The starting design is an 81-residue helical minibinder against an ester cyclase from Actinomycetes.

Target sequence: MTQATELYDKWIRAWNGEMDLIDEIISPDFHFHPTNEESGEDYSGRDGVRKMITSSRTLFTPITFSIEIDPIIQGDLLAARWIGEGQYAGGFPGATAEPGTRVRFSAIDILRFKDGKFIEYWHNADDLTFMSSIGAVSFNG

Starting binder sequence: SLDELHKEANKYSKKYKEAIDKGDPELRLKRLDEWRDFLEQYKKEHPDDDDDVAFIDVLLEYMQKVAYPEVIRELERQRRQ

This is the structural model for those sequences.
């Protein structure tokens, strides 16, 4: 297991609730690159990563993230695919699903590492699958 | 607690969904306002509950970026008819 692979395992452990790992694996200079720059999302630094993780986890009781495809590494970049699986907590605006509805969705991470820490992050999740599974969006429209 | 927030948010979500089903954008707007006011007040009263605040902020952001624009567009559409 490479040093970058060990770093990514800790990244997934942080997403599963081991938030104290963030100081170990995240650079203070960490920068998140949102898919839509107009979104106004600002997840800079260690606090930004904590906010990102907490915001995601609160929608579920529970959620577990697991690595589906082990990291592919080139230079100082890694890419990996994870699966989020759990139960919807209820309360999302416009959703029709009952609390406890099972959800499963995937995402791809691209992370840059430097000096044993992650410093940049690009992320794409299958949000449409998640939102559809809780009835928050419709494919007919 | 987060469990309490999930239960309350689910009640508001159902009322909002009911307004959508009726095709009544003025009622949808009223339900969104009531929900937003509850969330903002809860956050003021429990500012140190990090999980509660994170949940509230996710909902408020979705409301501002998605739900409110949708209902405003529907109100404008009905006025043109």
């Amino acid at each position: 297991m490479t040093q970058a692979t060990e770093l990514y395992d800790k990244w997934i452990r942080a997403w599963n609730g081991e938030m104290d790992l963030i100081d170990e694996i995240i650079s203070p200079d960490f920068h998140f690159h949102p898919t839509n720059e107009e979104s106004g999302e600002d997840y800079s630094g260690r606090d930004g990563v904590r906010k990102m993780i907490t915001s995601s986890r609160t929608l579920f009781t529970p959620i577990t993230f697991s690595i589906e495809i082990d990291p592919i590494i080139q230079g100082d970049l890694l890419a990996a695919r994870w699966i989020g699986e759990g139960q919807y907590a209820g309360g999302f605006p416009g959703a029709t699903a009952e609390p406890g509805t099972r959800v499963r969705f995937s995402a791809i991470d691209i992370l840059r590492f430097k000096d044993g820490k992650f410093i940049e992050y690009w992320h794409n999740a299958d949000d449409l699958t998640f939102m559809s599974s809780i009835g928050a969006v419709s494919f007919n429209g | 607690s987060l469990d309490e927030l999930h239960k309350e948010a689910n009640k508001y979500s159902k009322k909002y969904k009911e307004a959508i089903d009726k095709g009544d954008p003025e009622l949808r707007l009223k339900r969104l306002d009531e929900w937003r006011d509850f969330l903002e007040q809860y956050k003021k009263e429990h500012p140190d509950d990090d999980d509660d605040v994170a949940f509230i902020d996710v909902l408020l952001e979705y409301m501002q970026k998605v739900a409110y624009p949708e209902v405003i567009r529907e109100l404008e559409r009905q006025r043109r008819q």

Binder helix 1 runs along the target loop from A89 to P99, while helix 3 lies against that loop and the target helix bearing S55, T58 and L59. Helix 2 contributes W35, which rests on target G91 and P93. All structures and binding effects described here are computed, not measured. Each mutant is compared with the reference, the best design up to that point.

## Mutant 1: F55Y

F55Y gives a much higher predicted affinity. In helix 3, the ring still packs against target T58 and L59, and its added hydroxyl can reach the backbone of target G90, where a hydrogen bond forms. Helix 1 contacts also shift: binder N10 engages target A89 and G90, while binder S13 loses its bond to target F92 and binder K14 its salt bridge to target E98. Tyrosine probably helps by tying down the loop without sacrificing packing. This mutant becomes the reference.

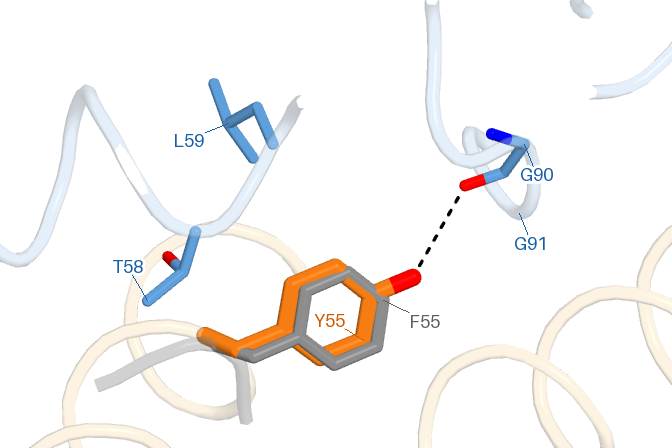
F55Y beside target T58, L59, G90 and G91, with the old side chain gray, the new one orange and target residues blue. Dashes in these pictures mark polar contacts in a single prediction; only those that persist from model to model count as bonds in the text.

## Mutant 2: E61R

With E61R, predicted affinity rises. The helix 3 glutamate sat near target E41, placing like charges together. Arginine forms a salt bridge there instead, so the likely benefit is that repulsion becomes attraction. E61R joins F55Y in the reference.

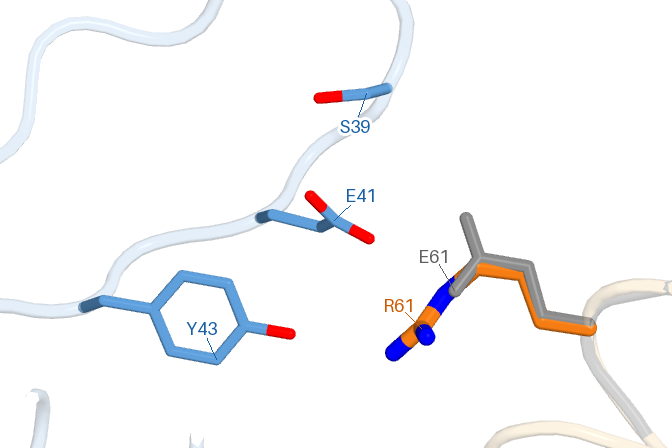
E61R with target S39, E41 and Y43.

## Mutant 3: Y55F

Reverting with Y55F lowers predicted affinity sharply. Packing on target T58 and L59 survives, but the G90 hydrogen bond disappears, along with binder N10's contacts to target A89, G90 and G91. The S13 and K14 interactions return without making up the loss. The hydroxyl thus appears to matter with R61 present too, and Y55 stays.

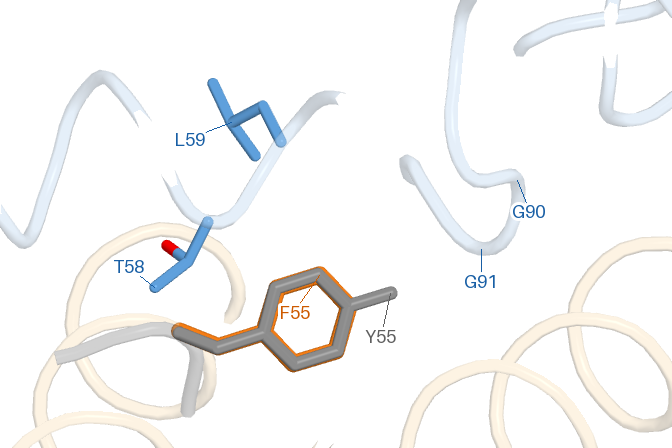
Y55F with target T58, L59, G90 and G91.

## Mutant 4: A54E

A54E leaves predicted affinity about the same. In helix 3, alanine touched target T54, and glutamate extends to K51 and S55 as well. Meanwhile binder Y55 loses its G90 bond. The changes may offset each other, or that bond may be only part of tyrosine's advantage. The reference keeps A54.

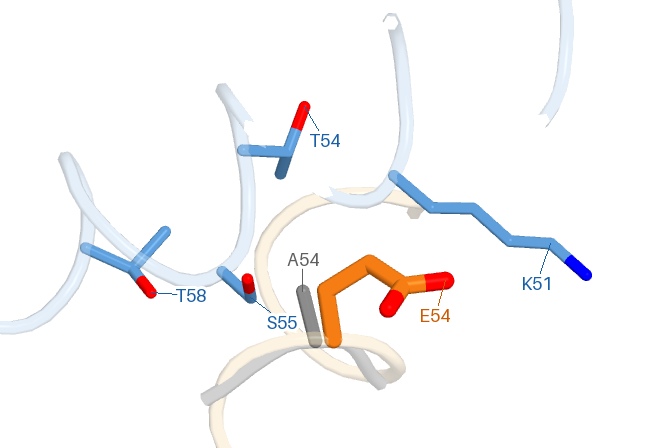
A54E with target K51, T54, S55 and T58.

## Mutant 5: K65Y

Predicted affinity falls with K65Y. In the reference, this helix 3 lysine donates a hydrogen bond to the backbone of target E38, which tyrosine only grazes. A flexible, positive side chain seems better suited to this acidic loop, so K65 is retained.

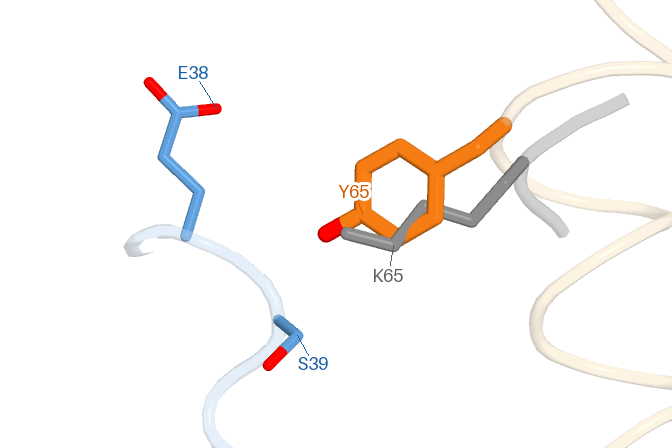
K65Y with target E38 and S39.

## Mutant 6: I20Q

I20Q makes no appreciable difference to predicted affinity. Both side chains merely brush target G94 from helix 1. The position lies at the rim of the interface, where polarity presumably matters little. The mutation is not carried forward.

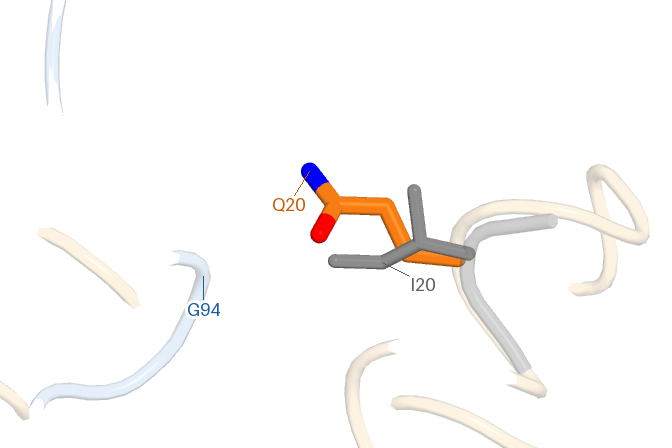
I20Q with target G94.

## Mutant 7: L2S

For L2S, predicted affinity is far lower. Leucine, at the start of helix 1, packed against target T58, whereas serine makes no lasting contact. Binder H6 also loses its bond to T58, and N10 lets go of target A89 and G90, although S13 and K14 gain contacts farther along the loop. Leucine may hold this end of the helix in place, and it remains.

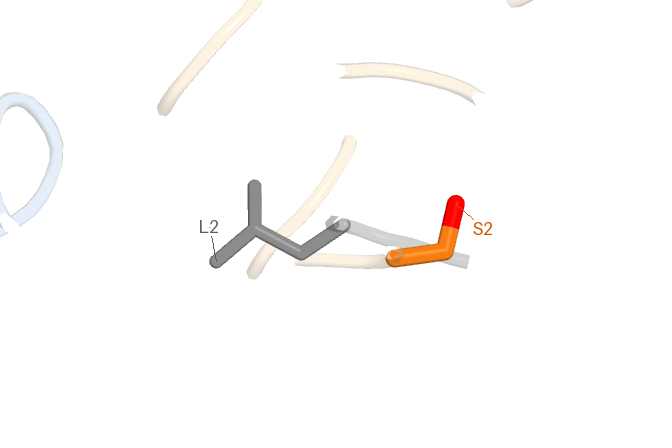
L2S, with the old binder laid onto the new pose and no target residue near enough to be drawn.

## Mutant 8: L59Q

The binder mutation L59Q reduces predicted affinity. This helix 3 leucine packed against target F92, while glutamine makes only glancing contact with target L59, G91, F92 and P93. A polar amide is probably a poor match for such nonpolar surroundings. The reference is unchanged.

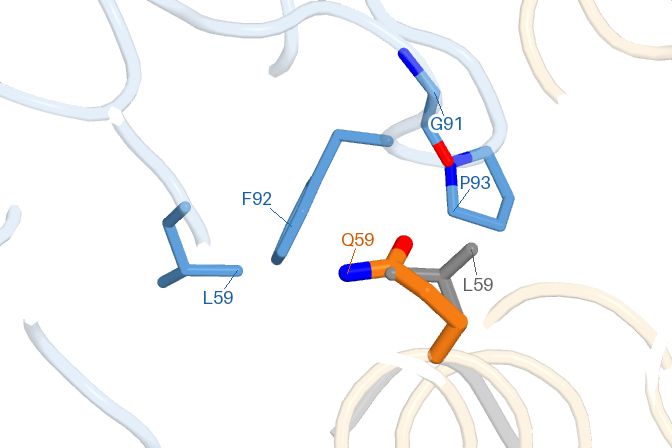
Binder L59Q with target L59, G91, F92 and P93.

## Mutant 9: L2M

L2M has lower predicted affinity than the reference. Methionine still packs on target T58, and binder A9 and A54 pick up contacts, but Y55 loses its G90 bond. Since A54E tolerated that same loss, the contacts do not fully explain the drop. Leucine's branched shape may simply fit better, and it is kept.

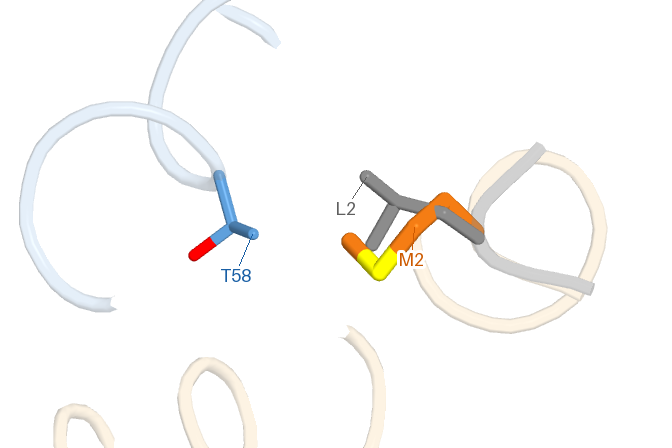
L2M with target T58.

## Mutant 10: A54G

Predicted affinity holds roughly steady with A54G. Alanine's packing on target T54 gives way to a hydrogen bond from the binder backbone to target S55. With both a larger and a smaller residue tolerated, position 54 looks permissive. Alanine stays.

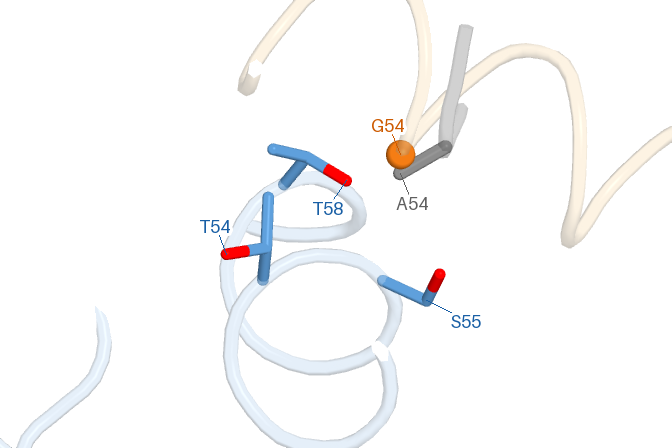
A54G with target T54, S55 and T58.

## Mutant 11: H6F

H6F brings a large drop in predicted affinity. From helix 1, histidine hydrogen-bonds to the backbone of target T58 and packs on A89. Phenylalanine cannot make that bond, but the mutant's placement on the target is too uncertain for its contacts to be interpreted. H6 is retained.

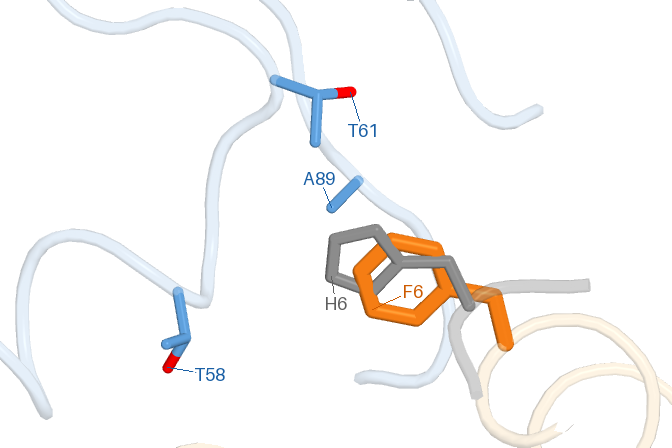
H6F with target T58, T61 and A89.

## Mutant 12: H6Q

With H6Q, predicted affinity is much lower. Glutamine preserves both the T58 hydrogen bond and the packing on A89, so local contacts do not account for the result. Elsewhere, binder N10 loses its bond to target A89, and binder D51 its packing on target T58. The site may need histidine's combination of a flat ring and a hydrogen-bond donor. The reference stands.

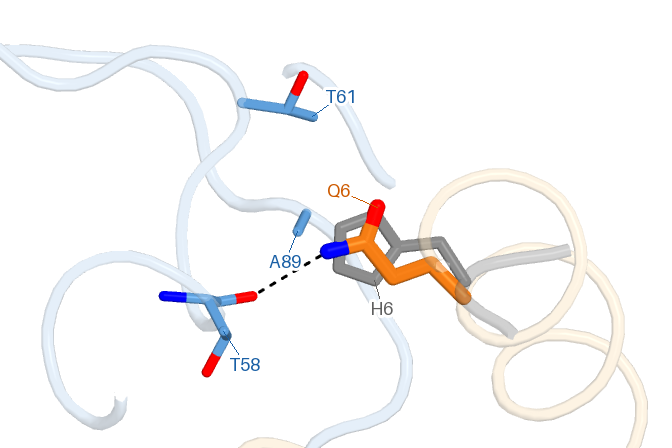
H6Q with target T58, T61 and A89.

## Mutant 13: L2T

L2T sends predicted affinity steeply down. Threonine hardly reaches target T58, and binder D51 trades its packing on that residue for a backbone hydrogen bond. As with serine, a short polar side chain seems unable to replace leucine's nonpolar reach, so the mutation is dropped.

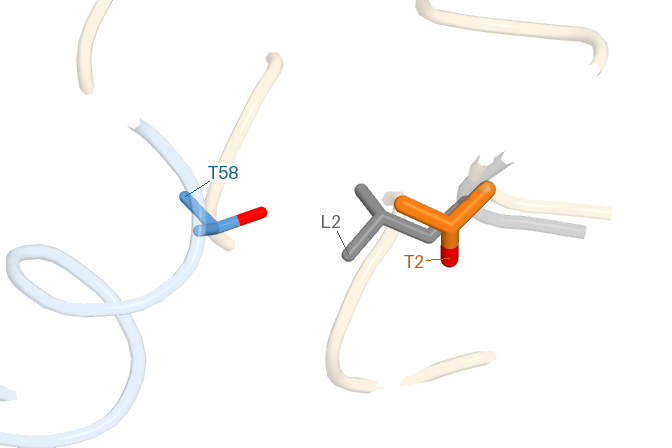
L2T with target T58.

## Mutant 14: W35F

Predicted affinity is higher with W35F. In helix 2, tryptophan contacted target G91 and P93, while phenylalanine contacts only P93. Binder S13 now bonds to the backbone of target F92 and G94, and K14 regains its salt bridge with target E98, though N10 loses its A89 bond. The smaller ring may let the loop settle against helix 1. Similar gains accompanied Y55F and L2S, so they probably pay off only when the anchoring residues are intact. W35F enters the reference.

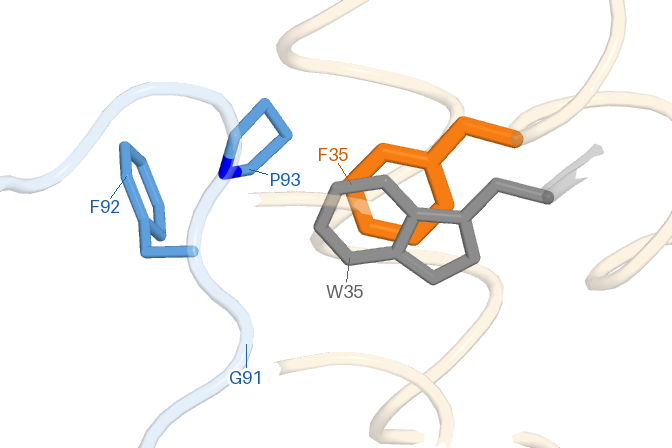
W35F with target G91, F92 and P93.

## Mutant 15: L2Y

L2Y lowers predicted affinity. In place of leucine's packing on target T58, tyrosine bonds to that residue's backbone and leans on target T61. Binder N10 loses its packing on target G90, and binder D51 and L59 rearrange their contacts. The bulky ring may nudge the binder out of its preferred fit. L2 stays.

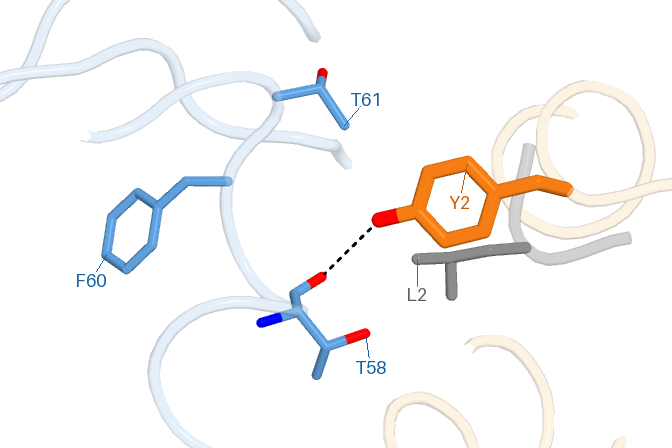
L2Y with target T58, F60 and T61.

## Mutant 16: V58N

V58N leaves predicted affinity essentially unchanged. In helix 3, valine packed against target S55 and L59. Asparagine gives up L59 but adds a hydrogen bond to the S55 backbone, apparently an even trade. The reference keeps valine.

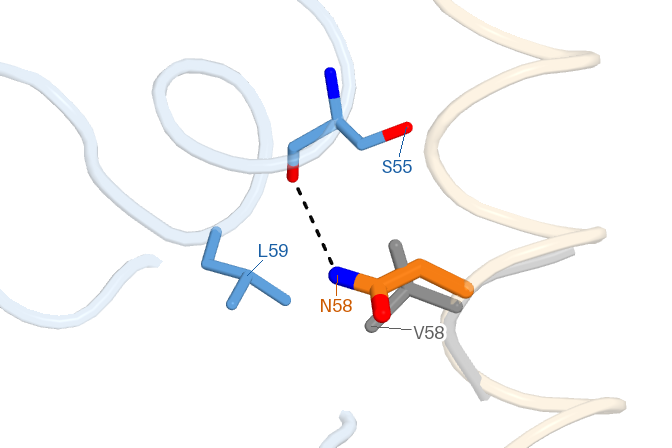
V58N with target S55 and L59.

## What the target favors

The best design combines W35F, F55Y and E61R. Its predicted affinity is far higher than that of the start, and its interface is modelled with confidence.

Final binder sequence: SLDELHKEANKYSKKYKEAIDKGDPELRLKRLDEFRDFLEQYKKEHPDDDDDVAYIDVLLRYMQKVAYPEVIRELERQRRQ

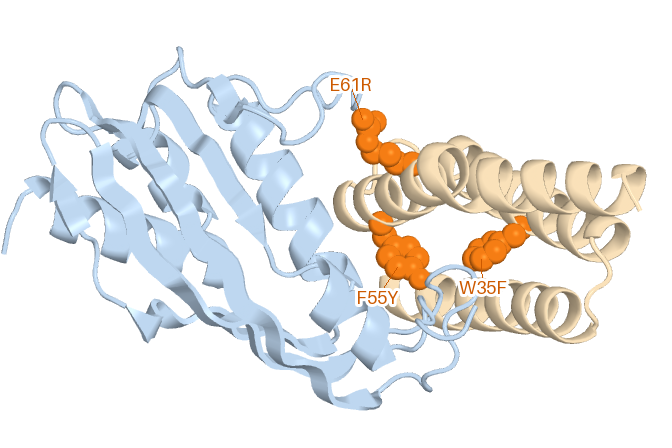
The final complex, with the target pale blue, the binder pale orange and side chains that differ from the start as orange spheres.

The predictions favor a binder that grips both target T58 and the loop beginning at A89. Around T58, they prefer leucine at binder position 2, histidine at 6 and tyrosine at 55, whose hydroxyl reaches target G90. The target's F92 and P93 suit nonpolar partners, with leucine at binder position 59 and phenylalanine rather than tryptophan at 35. Binder N10, S13, K14, Y16, K17, Y62 and M63 also line this loop, but were not varied.

Near the target's acidic E38 to E41 stretch, the predictions favor positive side chains at binder positions 61 and 65. The exact partners vary: in the final model R61 bonds to the backbone of target S39, and K65 has no steady contact. Binder positions 20, 54 and 58 tolerate the changes tried.

The predictions argue against short polar residues at position 2, and less strongly against methionine or tyrosine there. They also disfavor replacing H6, removing the Y55 hydroxyl, and placing glutamine at 59, glutamate at 61 or tyrosine at 65.